The site on this PqqD family protein posed a mixed chemical problem. A strand carrying acidic side chains offered backbone hydrogen bonds, while the helices beside it presented nonpolar surface interspersed with polar groups. A binder had to accommodate both within a small area.

Target sequence: MEKQIDPLYLRAEHTAFVYETDLDDSQEGSDKLYLANLLTSELLVLEGSGPVIWDLLDEPKTANTLMTQVAETFEVSVETVEGPVLSFLSSLENQGFVQH

Starting nanobody (VHH) sequence: DVQLVESGGGLVQAGGSLRVSCAASGRTFNINRMGWFRQAPGKEREFVAAIEWSSGSTYYADSVKGRFTISRDSAKNTVYLQMNSLKPEDTAVYYCAALVRIFDSPGFIDISRLYWGQGTQVTVSS

A model of the two together, with the target as the first chain:
Amino acid sequence: MEKQIDPLYLRAEHTAFVYETDLDDSQEGSDKLYLANLLTSELLVLEGSGPVIWDLLDEPKTANTLMTQVAETFEVSVETVEGPVLSFLSSLENQGFVQH
Amino acid sequence: DVQLVESGGGLVQAGGSLRVSCAASGRTFNINRMGWFRQAPGKEREFVAAIEWSSGSTYYADSVKGRFTISRDSAKNTVYLQMNSLKPEDTAVYYCAALVRIFDSPGFIDISRLYWGQGTQVTVSS
């Protein structure tokens, strides 16, 4: 039985980011994160748990590893975060901020 | 898939008033915020004002507080900037910006993209 190869997701090249440190310091995942594609000048804003998930991509990871780490971070089941994490990766990839 | 069209720019004397507007069209059902930036010749684009679409909460750069008022018409997907007590240093191209939610997992993840208009010139003569 052959193992299925899971692709590694990573932050795309030419991505700059900065955390907003002003208003939302009271809750886990409350800070905003600004992402800019330095080639296109497109800008995304991540809110909620998105900044935490972006932090977890400081190293390349499979989707399964990422889901596990997100589930552990927010103390929920992997099943709870599977859909949202996959959609997050797809959304950022479609916008050119994540690749695999 | 969101288009922003500014209007209302022009020439005005110092101390005068001007109102600019920006209409959003296309995939507008998920607007998070709209606002205004400006860019004077040889300078970087700077924030002027923004309004949160659902709550109506407003934010202003210190340099325009008390002089400029941002407002919205949700039915027309239009944002307005009323500029009073205009100064020559307010001379710039004014850009409409819209932050549109492209992915939302309620209570968990929110991703928005920033869209820009083409700009409208405001010139304040002394």

All structures and changes in binding were computed, and none was measured experimentally. Residues are numbered sequentially along each chain, not by an antibody scheme.

The starting design engaged the site mainly through CDR3. Binder residues F108, D110, S112 and L114 formed backbone hydrogen bonds with target S49, E47, V45 and L43, respectively, while binder F103, F108, I109 and I111 lay against the helices. Each mutant was made from the best design so far, called the template, and compared with it.

## Mutant 1: L99M

The CDR3 edit L99M ranked lower than the template. L99 had only grazed target V45, and the methionine mutant could not be placed on the target with confidence. So marginal a contact did not explain the loss.

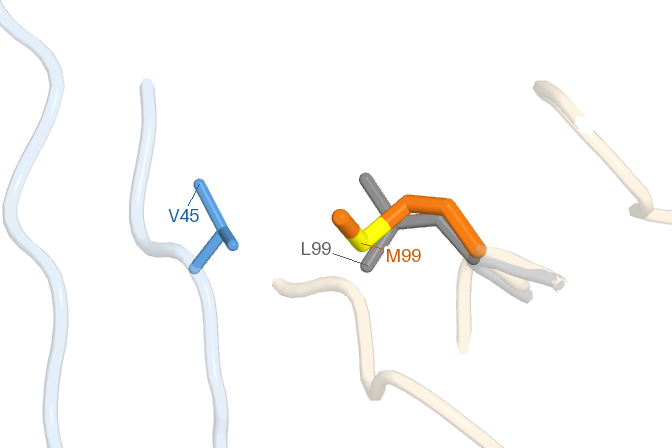
L99M near target V45, with the old side chain in gray, the new one in orange and target residues in blue. Here and below, any dashes link polar atoms that lie close in one sampled model; the text follows the consensus of the predictions, so the two can differ.

## Mutant 2: S105K

With S105K in CDR3, predicted binding was weaker. S105 had sat at the fringe of the interface, just reaching target P84. A long, charged lysine may have been hard to accommodate there, but no reliable model of the complex was available to show it.

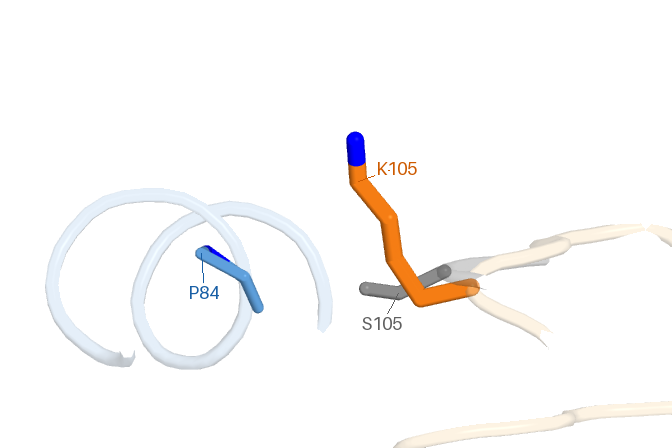
S105K beside target P84.

## Mutant 3: S105T and R113S

Together, S105T and R113S were predicted to destabilize the complex greatly, and the binding mode became uncertain. Whereas S105 had merely brushed target P84, R113 had rested against target E42 and L44, forming a salt bridge with E42 and a hydrogen bond to Q95. Serine has neither the reach nor the charge for that role, which made R113S the likelier cause, although it was not tested alone.

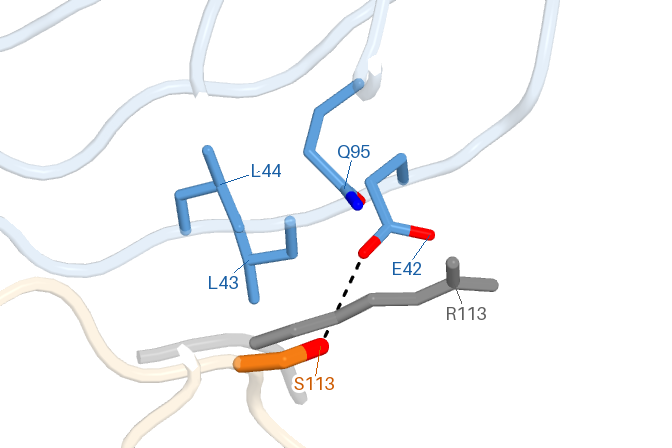
R113S with target E42, L43, L44 and Q95.

## Mutant 4: D110S

The edit D110S was expected to help, and this mutant became the template. D110 had paired its backbone with that of target E47, bringing two negative side chains close together. Serine kept the backbone hydrogen bond and probably relieved the repulsion.

Neighboring binder residues also shifted. F103 gained contact with target F88, I109 traded target I53 and P84 for S49, and F108 lost a hydrogen bond to target S49.

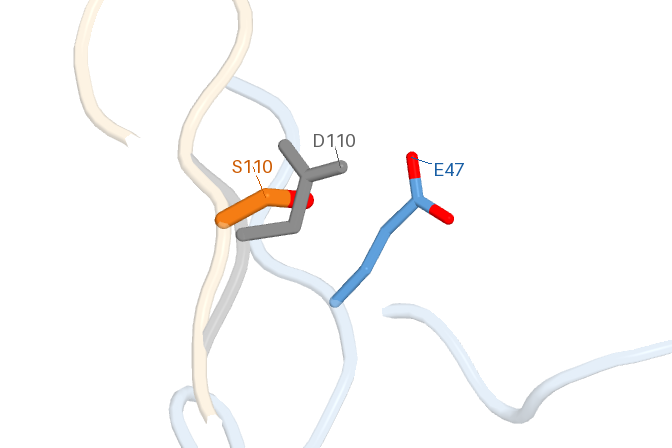
D110S beside target E47.

## Mutant 5: S110N

At the same position, S110N ranked lower. The backbone hydrogen bond with target E47 persisted, while binder F108 regained its hydrogen bond to target S49 and binder I109 its contact with target I53. These contacts did not account for the decline. Since neutral asparagine, like aspartate, fell behind serine, small size may have mattered as well as charge.

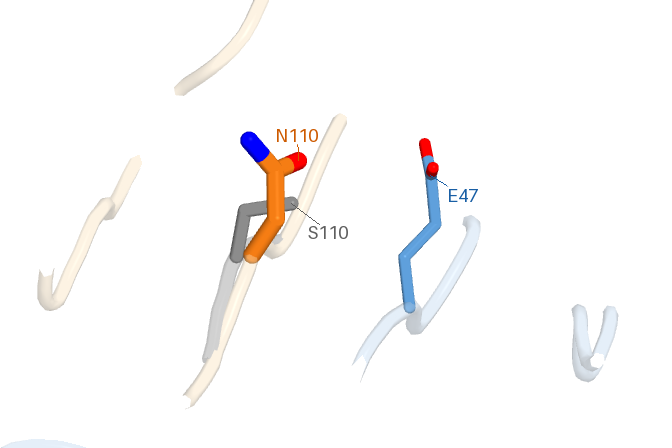
S110N beside target E47.

## Mutant 6: F103N

F103N weakened predicted binding. The phenyl ring had covered S87, F88 and S91 on a target helix, whereas asparagine scarcely reached S91. Contacts were both gained and lost elsewhere, with binder I111 leaving target L44, for example. The simplest inference was that a short polar side chain could not replace the nonpolar packing on this helix.

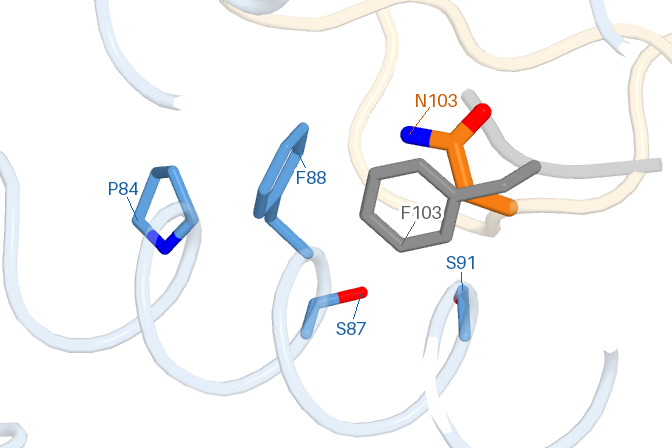
F103N with target P84, S87, F88 and S91.

## Mutant 7: I109V

The edit I109V was predicted to stabilize the complex and was carried forward with D110S. Valine, one carbon smaller, retained contact with target F88 but gave up target S49 in this model. The adjacent binder residue F108 gained packing against target I53 and V70 and recovered its hydrogen bond to S49. Trimming position 109 may therefore have let the neighboring ring settle more fully among the helices.

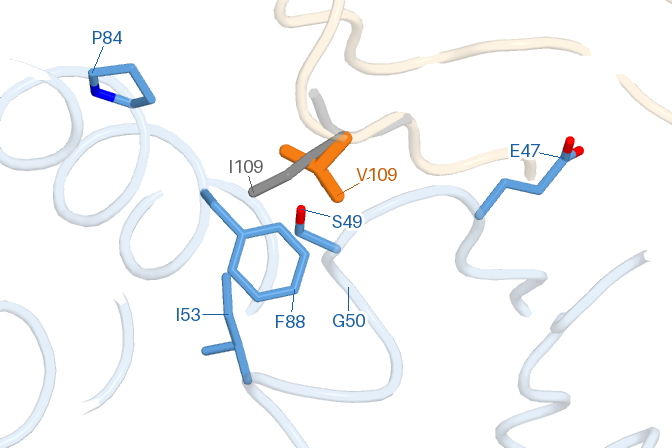
I109V with target S49, I53, P84 and F88 among the surrounding residues.

## Mutant 8: F108H

With F108H, predicted binding was much weaker. Besides hydrogen bonding through its backbone to target S49, F108 had nestled among target S49, I53, V70, P84 and V85. The histidine mutant yielded no trustworthy bound structure. Its smaller, more polar ring was probably a poor match for this largely hydrophobic pocket.

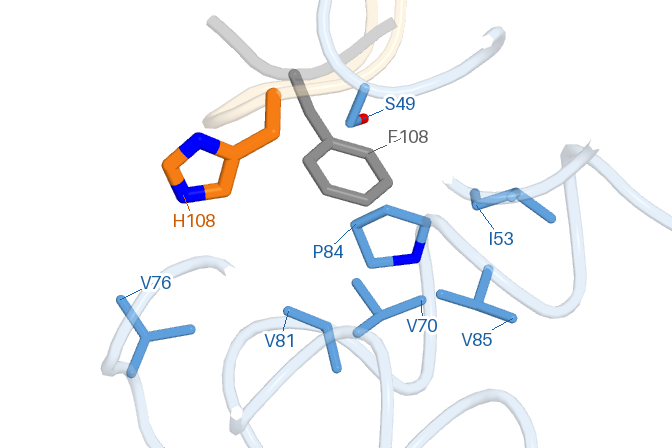
F108H with target S49, I53, V70, V76, V81, P84 and V85.

## Mutant 9: F108R and I111P

The combination of F108R and I111P ranked far lower, and its position on the target was unresolved. F108 had occupied the hydrophobic pocket, and I111 had bridged strand and helix by touching target L44, L46, F88 and L92. Arginine would bring a charge to the pocket, while proline could distort the binder segment paired with the target strand. Either edit could have been responsible.

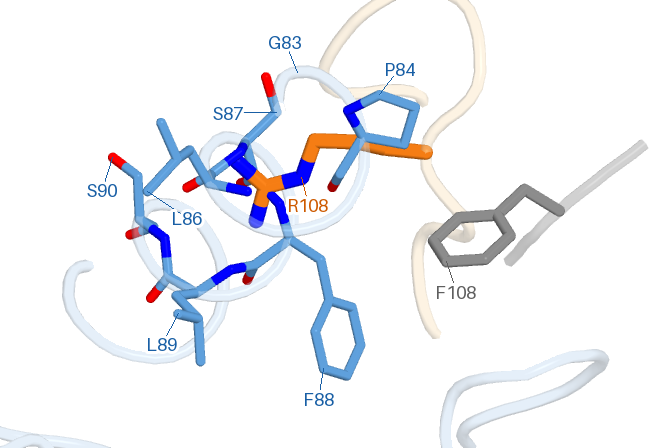
F108R, with the mutant laid onto the template's pose, near target residues including P84, S87 and F88.

## Mutant 10: F103L and S105T

F103L with S105T left predicted binding about the same, so the template was retained. Leucine covered target S87, F88 and S91 as phenylalanine had, and threonine made fuller contact with target P84 than serine. Binder F108 exchanged target V85 for V81. Unless the edits offset each other, position 103 did not require an aromatic ring.

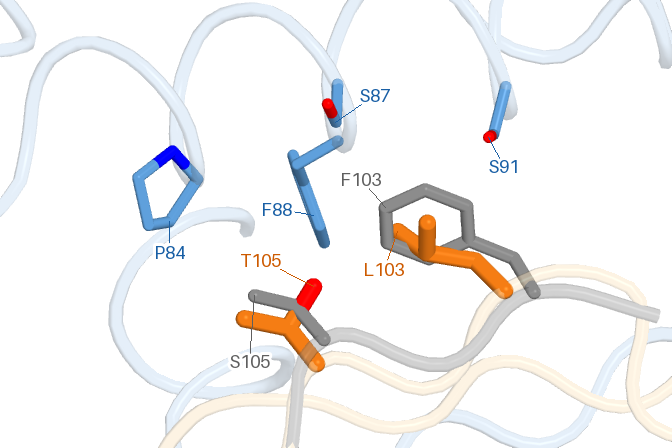
F103L and S105T with target P84, S87, F88 and S91.

## Mutant 11: N30G and F103L

The mutant carrying N30G and F103L ranked about level with the template and was not adopted. Position 30, in CDR1, made no persistent target contact as either residue. L103 again lay against target S87, F88 and S91, supporting the view that a sizable aliphatic side chain could serve there.

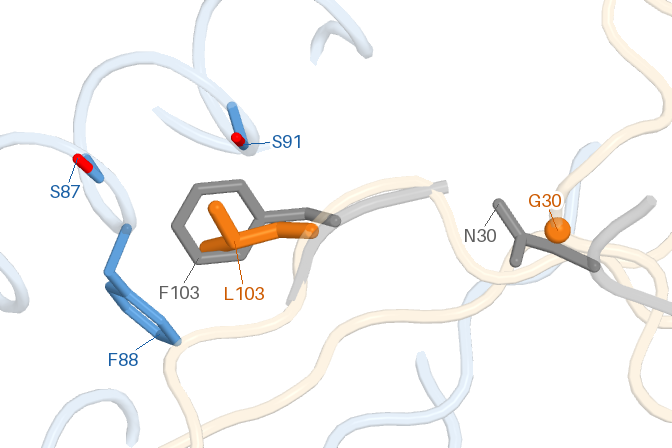
F103L and N30G, shown with target S87, F88 and S91.

## Mutant 12: I102L and F103T

Pairing I102L with F103T was expected to hurt substantially. L102 preserved the contact that isoleucine had made with target Q95, but T103 lost its hold on the helix altogether. Binder F108 shifted from target I53 and V85 toward F74 and V81, and binder I111 lost target L44. The resemblance to F103N pointed to the short polar residue at 103, though a contribution from I102L could not be excluded.

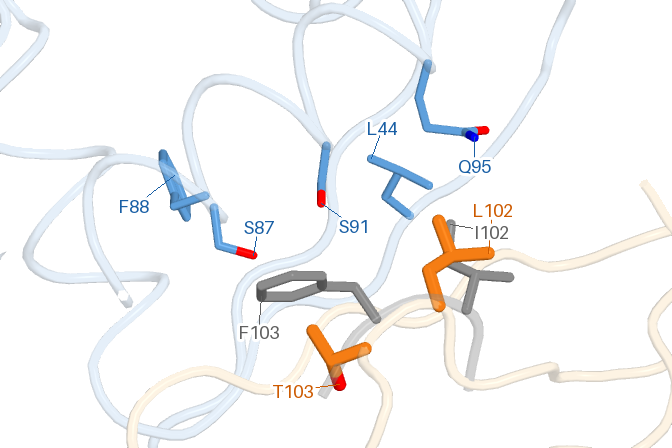
F103T and I102L with target L44, S87, F88, S91 and Q95.

## Mutant 13: F108Y

The edit F108Y was predicted to destabilize the complex severely. Backbone hydrogen bonding to target S49 survived, but the ring now lay against target T80 and P84, having lost its packing on S49, I53, V70 and V85. The pocket apparently had no room or no polar partner for the added hydroxyl, which would explain the displacement of the ring.

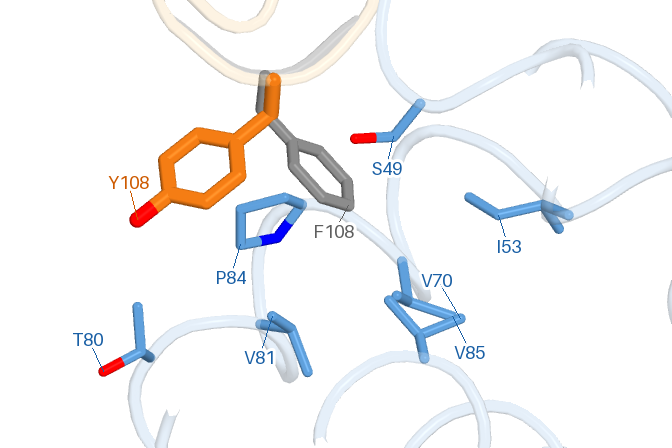
F108Y with target S49, I53, V70, T80, V81, P84 and V85.

## Mutant 14: R33S and R113K

With R33S and R113K, predicted binding was stronger, and both edits joined D110S and I109V in the template. R33, in CDR1, had held its positive charge near target K32, whereas serine made no lasting target contact. K113 reproduced the interactions of arginine, packing against target E42 and L44 and keeping the salt bridge to E42 and the hydrogen bond to Q95. Relief of repulsion at position 33 was a plausible source of the gain, but neither edit was examined separately.

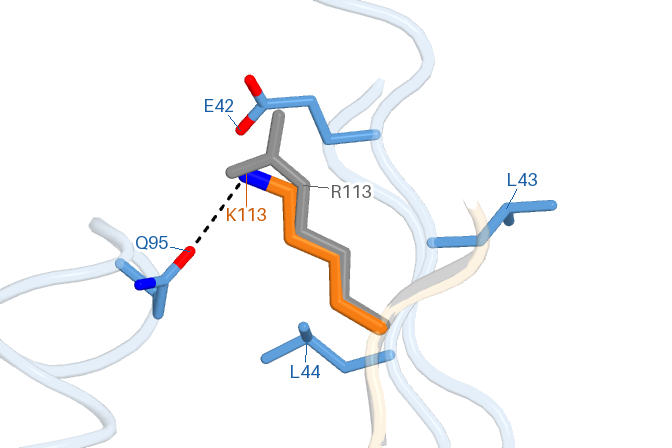
R113K with target E42, L43, L44 and Q95.

## Mutant 15: S112N

S112N ranked lower than the template. Asparagine kept the backbone pairing of S112 with target V45 and added hydrogen bonds to the V45 backbone and to target E47, so the contacts alone did not explain the result. The new bonds may not have repaid the cost of stripping water from the amide and fixing its position.

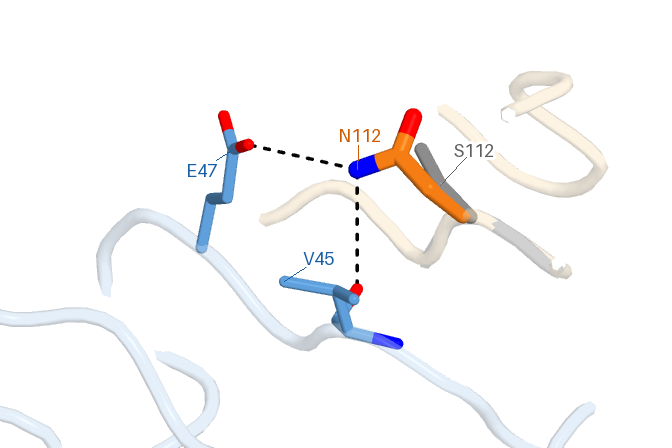
S112N beside target V45 and E47.

## Mutant 16: V109R

The edit V109R was expected to hurt greatly. In the current template, V109 had been tucked against target S49 and F88, and no dependable arrangement of the complex emerged with arginine. A position where valine had outranked isoleucine probably offered little space for a long, charged side chain.

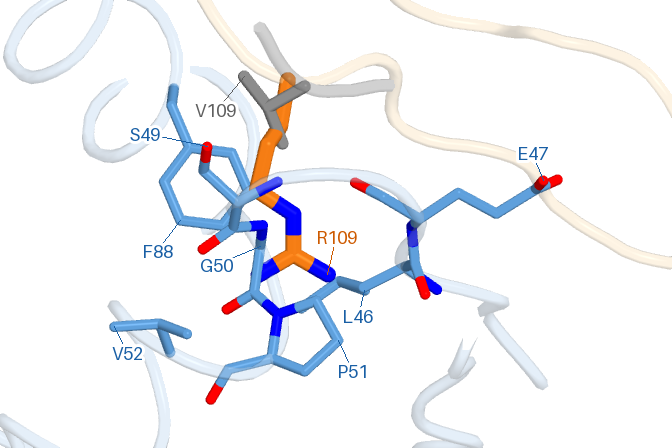
V109R, with the mutant laid onto the template's pose, near target residues including L46, E47, S49 and F88.

## Mutant 17: F103L and F108L

F103L and F108L together made predicted binding far weaker. L103 still touched target S87 and F88, though no longer S91. L108 maintained backbone hydrogen bonding to target S49, but its packing shrank from the whole pocket to target P84 alone. Because F103L had been tolerated in mutants 10 and 11, F108L was the more probable cause, suggesting that the pocket needed the size and shape of a phenyl ring as well as its hydrophobicity.

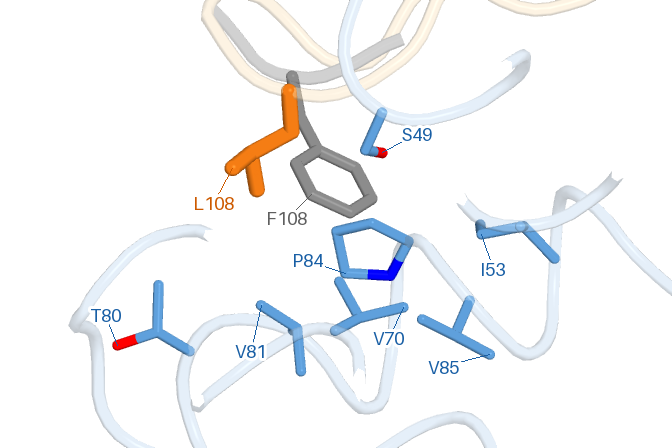
F108L with target S49, I53, V70, T80, V81, P84 and V85.

## Mutant 18: F103Y and F108N

The mutant combining F103Y and F108N ranked far lower. Y103 retained contact with target S87, F88 and S91 and added a hydrogen bond to S87. N108, in contrast, lost both the pocket and the backbone hydrogen bonding, and only skimmed target E47, G48 and S49. The vacated pocket most likely drove the decline, leaving the effect of tyrosine at 103 undetermined.

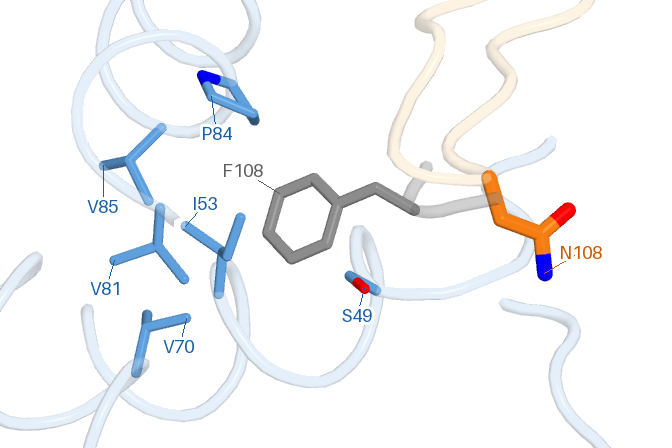
F108N with target S49, I53, V70, V81, P84 and V85.

## The final design and the preferences of the site

The best design was mutant 14, which carried R33S, I109V, D110S and R113K. It ranked far higher than the starting nanobody, and its interface was predicted with confidence.

Final sequence: DVQLVESGGGLVQAGGSLRVSCAASGRTFNINSMGWFRQAPGKEREFVAAIEWSSGSTYYADSVKGRFTISRDSAKNTVYLQMNSLKPEDTAVYYCAALVRIFDSPGFVSISKLYWGQGTQVTVSS

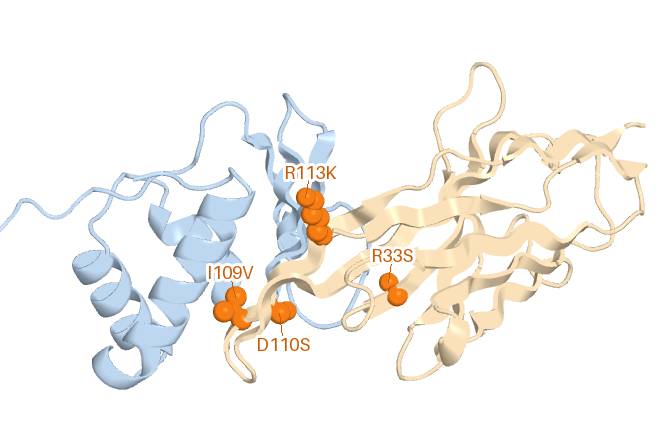
The final complex, with the target in pale blue, the binder in pale orange and the side chains that differ from the start as orange spheres.

The predictions favored a CDR3 that paired its backbone with the target strand through positions 110, 112 and 114 while setting nonpolar side chains against the helices. The clearest preference was for phenylalanine at binder position 108, in the pocket lined by target I53, V70, V81, P84 and V85, since every mutant that replaced it ranked far lower. Beside it, the models favored a compact valine at 109 and a large hydrophobic residue, phenylalanine or leucine, at 103. Binder I111 completed the packing around target F88, although its own requirements were not isolated.

Along the strand, the predictions favored serine at binder positions 110 and 112 and a long, positive side chain at 113 to meet target E42. They disfavored short polar residues at 103, polar or smaller substitutes at 108, long charged residues at 105 and 109, and asparagine at 110 or 112, even where it added hydrogen bonds. The highest-ranked design also avoided placing like charges near target E47 and K32, though the evidence for K32 came only from a paired edit.